# A minibinder on a Kutzneria UPF0261 domain-containing protein

The binder covers a patch of this Kutzneria protein where a largely hydrophobic strand runs between helices, with charged side chains around the rim. All structures and binding effects described here are inferred by computation, not observed.

Target: MVTVVLLGAPNAEGAEYAWLMDRVRVGGCEPVALDGASAADVLVKLHEQGRLHGVLAVGGPTGGSPAFAALRALPIGVPKLLVTARDHNTHGGVTDLTTMHSVVDIDGIDQVSERILDNAAAAITGMARSYHAGRHNPTRHHRPLVATTVPATRPQLEHWGYAVVVVPDSRPLPSLVDSGFLAGVISTDATAAYTVPHVVCDDAAYAPEAADDLHHIITGGS

Starting binder: SDEELFEAYASIFVPFPDEDEQEELRRIMRRAYDEAAARGPLTEDEIIDIVFDGALEFQRRARERR

Here is the predicted structure of the unmutated complex.
Amino acid sequence: MVTVVLLGAPNAEGAEYAWLMDRVRVGGCEPVALDGASAADVLVKLHEQGRLHGVLAVGGPTGGSPAFAALRALPIGVPKLLVTARDHNTHGGVTDLTTMHSVVDIDGIDQVSERILDNAAAAITGMARSYHAGRHNPTRHHRPLVATTVPATRPQLEHWGYAVVVVPDSRPLPSLVDSGFLAGVISTDATAAYTVPHVVCDDAAYAPEAADDLHHIITGGS
Amino acid sequence: SDEELFEAYASIFVPFPDEDEQEELRRIMRRAYDEAAARGPLTEDEIIDIVFDGALEFQRRARERR
Repeated sequence: MVTVVLLGAPNAEGAEYAWLMDRVRVGGCEPVALDGASAADVLVKLHEQGRLHGVLAVGGPTGGSPAFAALRALPIGVPKLLVTARDHNTHGGVTDLTTMHSVVDIDGIDQVSERILDNAAAAITGMARSYHAGRHNPTRHHRPLVATTVPATRPQLEHWGYAVVVVPDSRPLPSLVDSGFLAGVISTDATAAYTVPHVVCDDAAYAPEAADDLHHIITGGS
Repeated sequence: SDEELFEAYASIFVPFPDEDEQEELRRIMRRAYDEAAARGPLTEDEIIDIVFDGALEFQRRARERR
């Protein structure tokens, strides 16, 4: 069973959510609606149980980012779609959120919102079915992965045999660590703590030494 | 308590806009919870499973009515 969660408001008088429920079913997935403001913990637990395959939210968050907080709580790789005509760029760089620009504020069903929401439902059900079908496949990537905010560390990390992703800043690092992708992290932030080996490199002139230090921590000094 | 966790999680799951459907969803969840709770204490994960399974059953019944 492929399940797509819809994040909505508790007073759910919105014809747009009834429409989405139907279109998700047509797309071959089972829809379940949650209150977006309270959903984050439930979504994480459903994901851990293997019962969550995609999340769709419509509109911007009311009084903050309650739906966005729930979407950010899920690991990288879980399909996450937000349909909005508002300020969606504030969520970029934190996680793998797909944003569909609705062009108009979605308020009920009309000739415009119907087409946009049809596409949103098709997109999330396609991603959720693909995610569900492939979630047990072994990875083809065998090198341990390091994320770094310091591009100058990459050549020495590659010398040690790591795959390297360069991130523009520290915003995606918690999601990358929590998703289980990383053997280690290099950052510029001495106050950050991660559940994987972490070396601080605040001066690119010492980038090779920082890469060596991280390698020694990862391997126990061998 | 288990009852407090059940009520908190049950309140997060919403049907679309029909008050009769909201009441049906709550009845499905309450019945499943009461049956499970009669067998002993429940973990938080078990309570979430009960509530989520209730939502899936509600959706199955709604599909069959249409």

Each round modifies the best design so far and is compared with it. Substituted residues always belong to the binder.

## The charged rim and the binder's loop

Round 1 changes Pro15 to Val and Asp49 to Phe. The loop proline has no steady target contact, while Asp49, in helix 3, forms a salt bridge with target Arg51. With these substitutions, binding is presumably maintained, and neither is kept. Val15 stays uninvolved, and Phe49 rests against target Gln49 and Arg51, perhaps replacing charge attraction with packing.

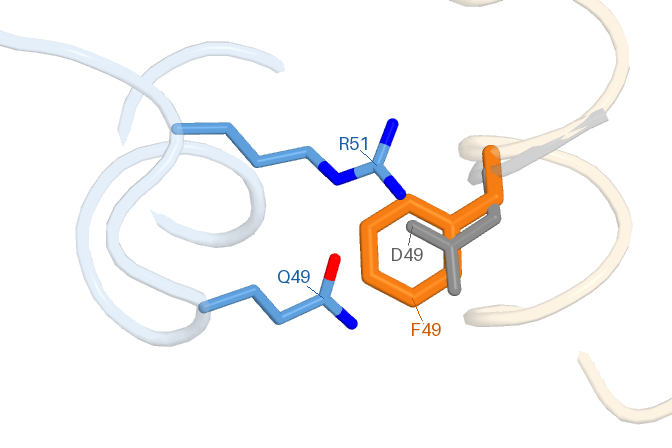
Asp49 to Phe beside target Gln49 and Arg51, with the old side chain gray, the new one orange and target residues blue. These views use one predicted model apiece and draw its polar contacts as dashes; a bond that most other predictions lack is treated as absent in the text.

Round 2 changes Asp45 to Ser and Leu56 to Ala in helix 3. Asp45 pairs with target Lys45, and Leu56 lies against target Met1 and Glu30. The predicted effect on affinity is severely detrimental, so both are dropped. No reliable bound arrangement emerges; the lost charge, the lost bulk or both could be responsible.

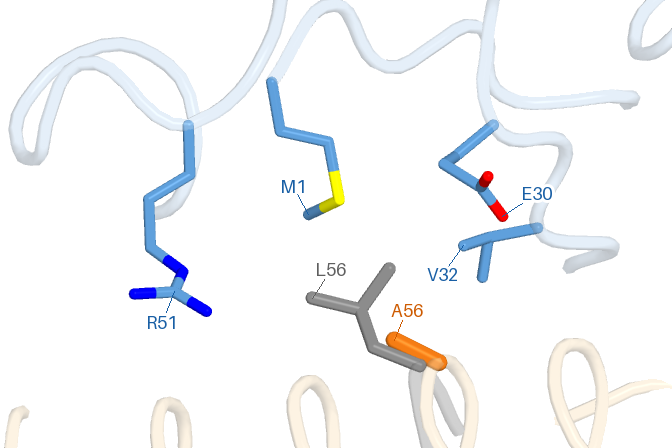
Leu56 to Ala with target Met1, Glu30, Val32 and Arg51.

Round 3 changes Phe16 to Met and Glu44 to Tyr. From the loop, Phe16 contacts target Tyr17, Ala18, Met21 and Ala33; Glu44, in helix 3, touches target Lys45 near the like-charged Asp41. This form is predicted to grip less tightly and is set aside. Tyr44 hydrogen-bonds to target Asp41, but Met16 finds no lasting contact, suggesting that a flexible chain replaces the ring poorly.

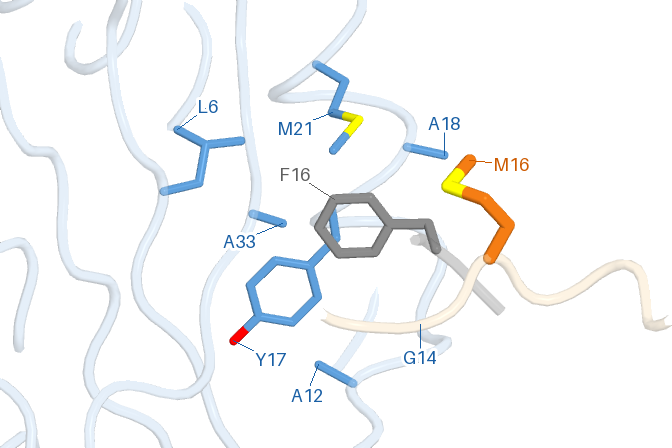
Phe16 to Met among target residues including Tyr17, Ala18, Met21 and Ala33.

Round 4 changes Phe13 to Ile and Gln59 to Phe. Phe13, in helix 1, sits on target Val32, Leu34 and Val42, and Gln59, in helix 3, hydrogen-bonds to target Arg25. Predicted binding is weaker, and the pair is discarded. Phe59 gains packing against target Met21 and Val32, but Ile13 only grazes target Ala33 and Leu34, possibly leaving that hydrophobic patch underfilled.

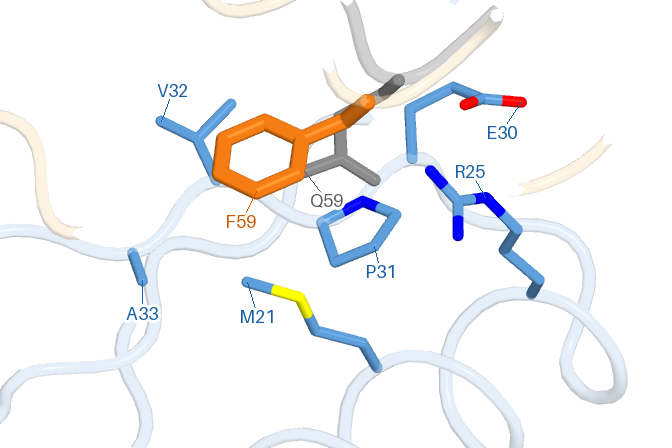
Gln59 to Phe near target Met21, Arg25 and Val32.

Round 5 changes Pro17 to Ile and Glu44 to Asp. The loop proline touches target Glu13, and Glu44 lies against target Lys45, close to Asp41. I'd call the pair neutral for predicted binding, and the starting design stays. Asp44 forms a salt bridge with target Lys45, while Ile17 loses contact and binder Phe16 shifts from target Met21 toward Gly8. Gains and losses may cancel.

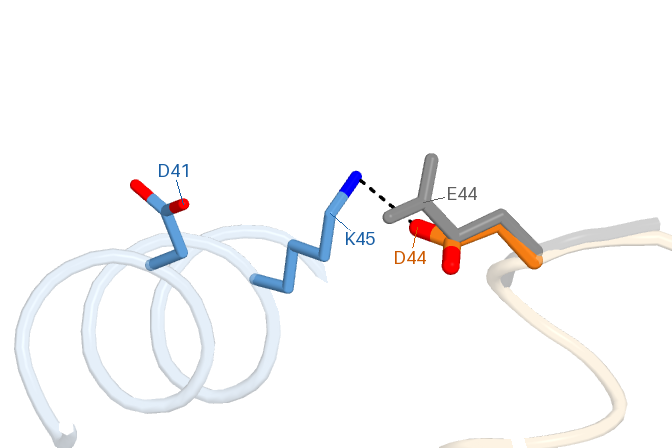
Glu44 to Asp beside target Asp41 and Lys45.

## The central strand and its surroundings

Round 6 changes Ile12 to Val and Arg60 to Ala. Ile12, in helix 1, touches target Leu34 and Ser38 and makes a backbone hydrogen bond with Asp35; Arg60 has no steady contact. With both applied, binding is presumably enhanced, and this becomes the best design so far. Val12 retains those interactions and adds target Ala39 and Val42, while binder Ile48 reaches target Leu46. The smaller side chain may allow closer seating, although Ala60, still out of contact, could contribute indirectly.

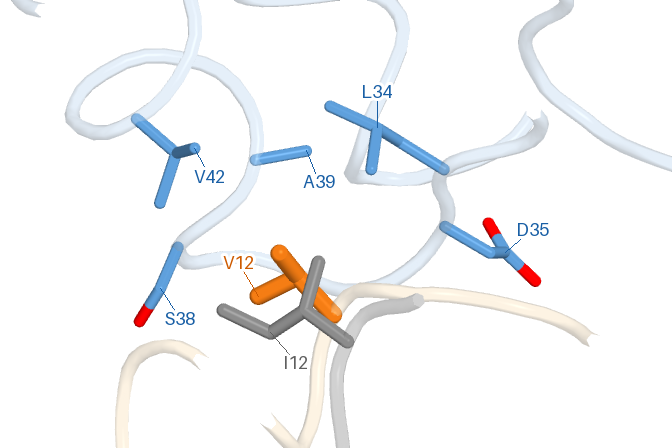
Ile12 to Val with target Leu34, Asp35, Ser38, Ala39 and Val42.

Round 7 changes Pro17 to Asn and Asp18 to Trp. Both loop residues brush target Ala12, and the proline also skims Glu13. No appreciable effect on affinity is expected, and neither is adopted. Trp18 leans on target Glu13, Asn17 makes no steady contact, and binder Ile48 loses target Leu46. This end of the loop seems tolerant.

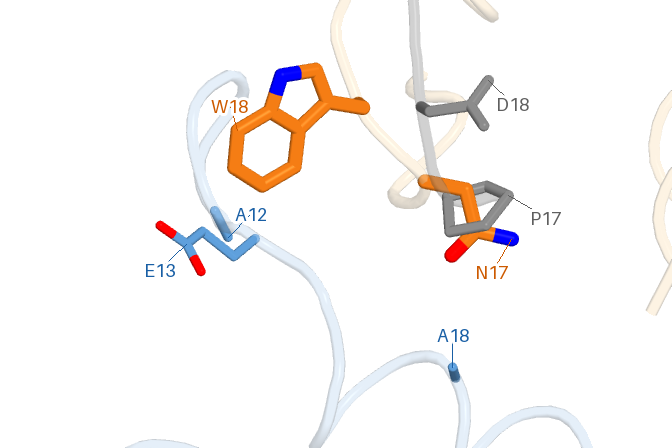
Pro17 to Asn and Asp18 to Trp near target Ala12, Glu13 and Ala18.

Round 8 changes Ala55, a helix 3 residue without steady target contact, to Gly. The Gly55 form is predicted to grip far less tightly and is rejected. Glycine makes no contact either, but binder Phe13, Glu44 and Ile48 lose packing on target Val42, Lys45 and Leu46, respectively. Its flexibility may destabilize the helix and loosen the wider interface.

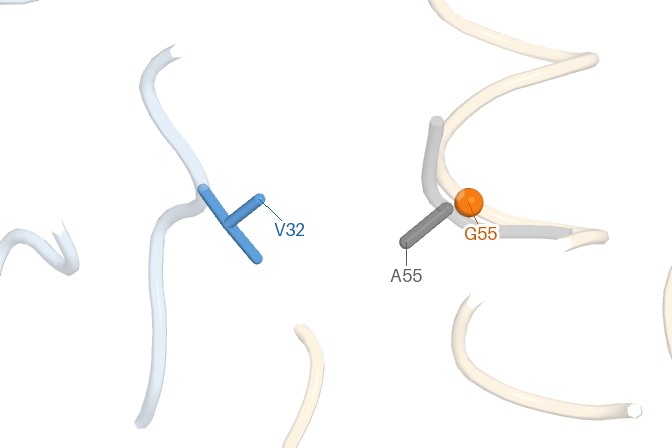
Ala55 to Gly near target Val32.

Round 9 changes Phe52 to Asp. This helix 3 ring nestles among target Thr3, Val32, Leu46 and Arg51. Binding afterward is predicted to be much weaker, so Phe stays. The variant has no dependable docked position, probably because a short, charged side chain cannot fill this largely nonpolar site and is costly to bury.

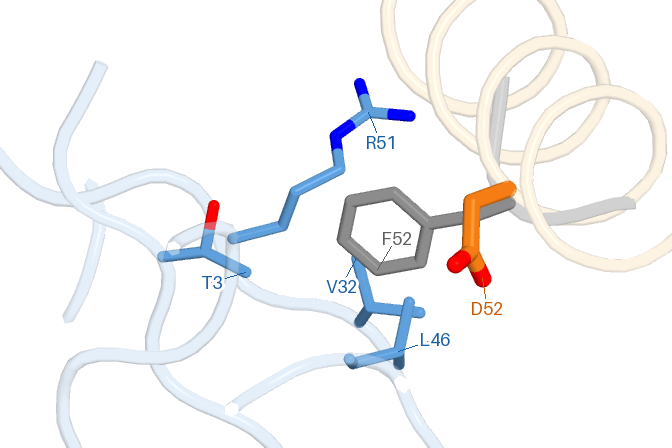
Phe52 to Asp, overlaid on the earlier design's pose, with target Thr3, Val32, Leu46 and Arg51.

Round 10 changes Phe13 to Trp and Asp49 to Gly. Phe13 covers target Val32, Leu34 and Val42, and Asp49 pairs with target Arg51. I'd call this a loser for predicted binding, and it is not retained. Trp13 reaches the same partners, whereas Gly49 hardly meets target Gln49 and Arg51. A bulkier ring or another helical glycine, with no packing to replace the salt bridge, could be the cause.

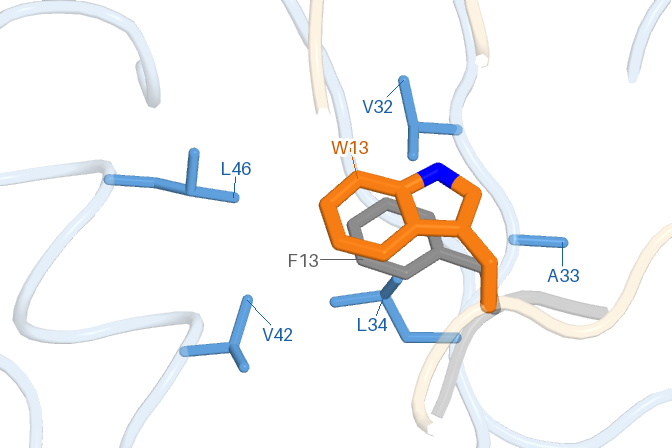
Phe13 to Trp against target Val32, Ala33, Leu34, Val42 and Leu46.

Round 11 changes Phe13 to Leu alone, at that same patch. With Leu13 in place, binding is presumably much reduced, and Phe is kept. Leucine only skims target Val32, Ala33 and Leu34 and misses Val42. Hydrophobicity alone appears insufficient without the ring's reach and shape.

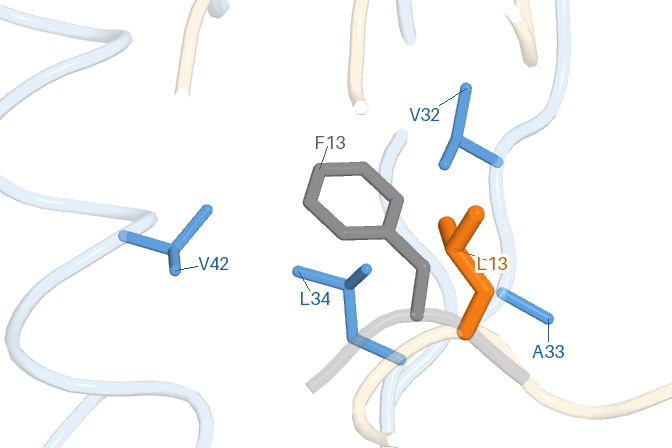
Phe13 to Leu with target Val32, Ala33, Leu34 and Val42.

## The helix 3 face and its neighbors

Round 12 changes Ile48 to Arg and Asp53 to Glu. Ile48 rests on target Lys45 and Leu46, and Asp53 forms a salt bridge with target Arg51. The computed effect on affinity is strongly detrimental, and both are abandoned. No convincing complex is found. Placing arginine on a hydrophobic contact beside a lysine is the likelier problem, though the substitutions are not tested separately.

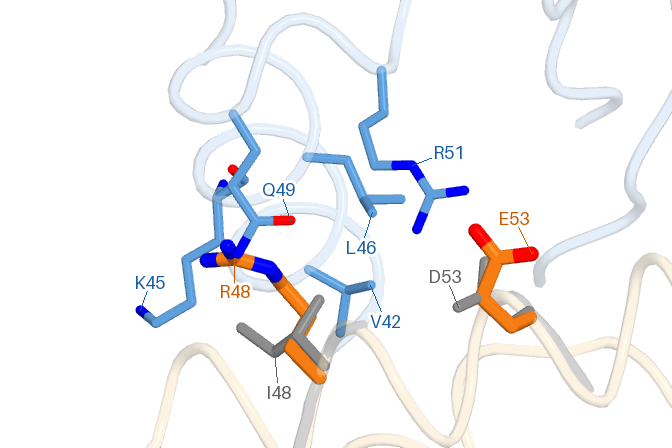
Ile48 to Arg and Asp53 to Glu, overlaid on the earlier design's pose, near target Lys45, Leu46 and Arg51.

Round 13 changes Val51 to Leu and Phe52 to Tyr. Val51 has no steady contact, while Phe52 lies among target Thr3, Val32, Leu46 and Arg51. This form is predicted to grip more tightly and becomes the best design so far. Tyr52 preserves the ring packing and adds hydrogen bonds to target Thr3 and the Arg51 backbone, a plausible source of the gain. Leu51 remains off the target but may help from within the binder.

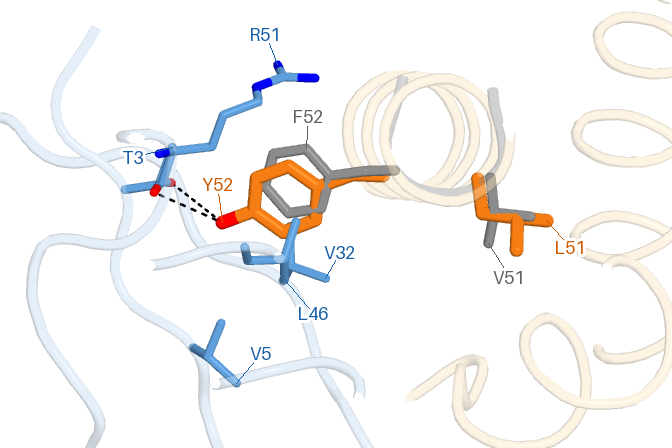
Val51 to Leu and Phe52 to Tyr near target Thr3, Val32, Leu46 and Arg51.

Round 14 changes Glu3 to Ala and Glu44 to Asp. Glu3, in helix 1, has no steady contact; Glu44 now both touches and forms a salt bridge with target Lys45. Predicted binding is weaker, so neither is carried forward. Ala3 remains uninvolved, and Asp44 scarcely reaches the lysine. Since Asp44 makes that bridge in round 5's neutral pair, its fit may depend on context, or Ala3 may be responsible.

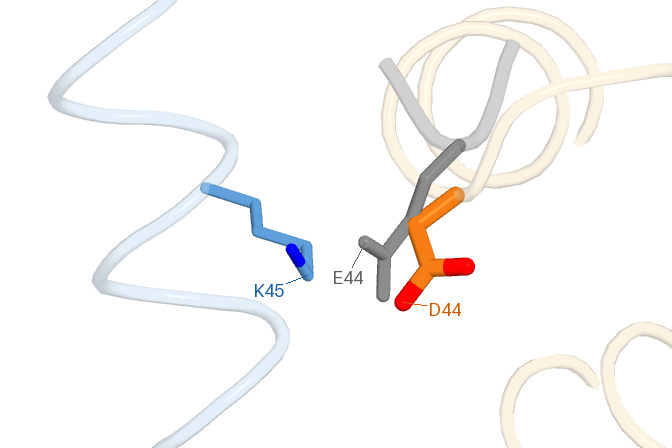
Glu44 to Asp beside target Lys45.

Round 15 changes Ala55, which now touches target Val32, to Gln. I'd call Gln55 a winner for predicted binding, and it joins the best design so far. It lies along target Val32 and Ala33 and hydrogen-bonds to the Ala33 backbone. The binder's loop also shifts: Val14 gives up its packing and backbone hydrogen bond, while Pro15 meets target Tyr17, Ala33 and Leu34. Glutamine probably suits the site by supporting the helix while reaching the strand's backbone.

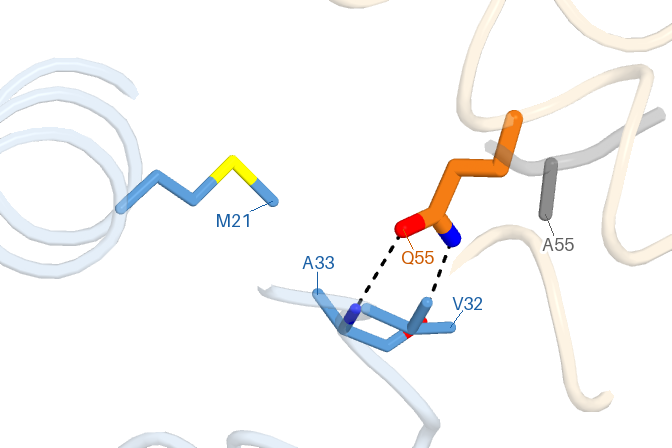
Ala55 to Gln with target Met21, Val32 and Ala33.

Round 16 changes Phe13 to Tyr and Gln59 to Met. Phe13 occupies its usual patch; Gln59 touches target Met21 and hydrogen-bonds to Arg25 and the Pro31 backbone. With these applied, binding is presumably greatly reduced, and both are rejected. Tyr13 still covers target Val32, Leu34 and Val42, Met59 retains only target Met21, and the loop reverts to contact through Val14. A hydroxyl in nonpolar surroundings, the lost hydrogen bonds or both may explain the drop.

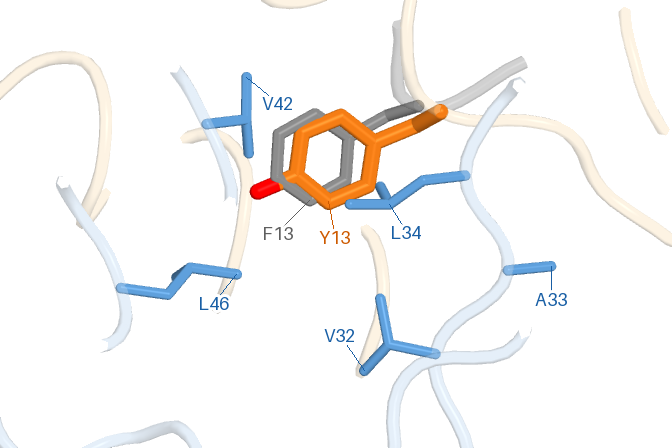
Phe13 to Tyr with target Val32, Ala33, Leu34, Val42 and Leu46.

## What the target wants

The best design overall comes from round 15 and carries Val12, Leu51, Tyr52, Gln55 and Ala60. Its modelled interface is confident, and its predicted binding is far better than the starting design's.

Final binder: SDEELFEAYASVFVPFPDEDEQEELRRIMRRAYDEAAARGPLTEDEIIDILYDGQLEFQARARERR

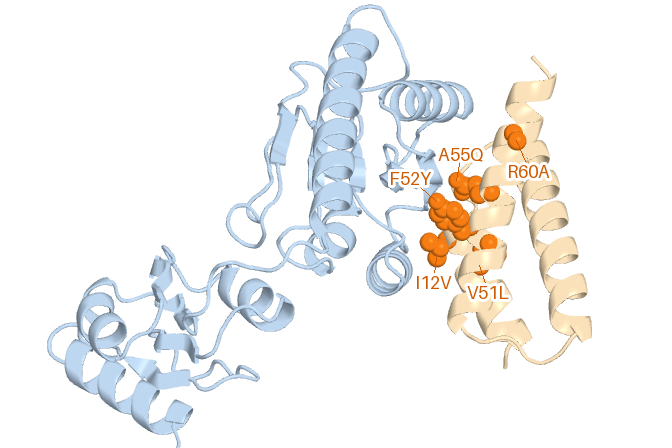
The final complex, with the target pale blue, the binder pale orange and side chains that differ from the start as orange spheres.

The predictions favor a hydrophobic center over target Val32, Leu34, Val42 and Leu46, supplied by a compact Val12, Phe13 and Ile48 on the binder. Every variant replacing Phe13 fares worse, though only Leu is tested alone. Binder position 52 favors an aromatic ring, with Tyr able to hydrogen-bond to target Thr3, and position 55 favors Gln reaching the target's Ala33 backbone.

Around that center, paired substitutions tentatively support keeping binder Phe16 against target Tyr17 and Met21, Leu56 against target Glu30, Gln59 toward target Arg25, and acidic residues near target Lys45 and Arg51. Binder positions 17 and 18 appear permissive. The predictions argue against glycine in helix 3, charge at binder positions 48 and 52, and trimming Asp45 and Leu56 together.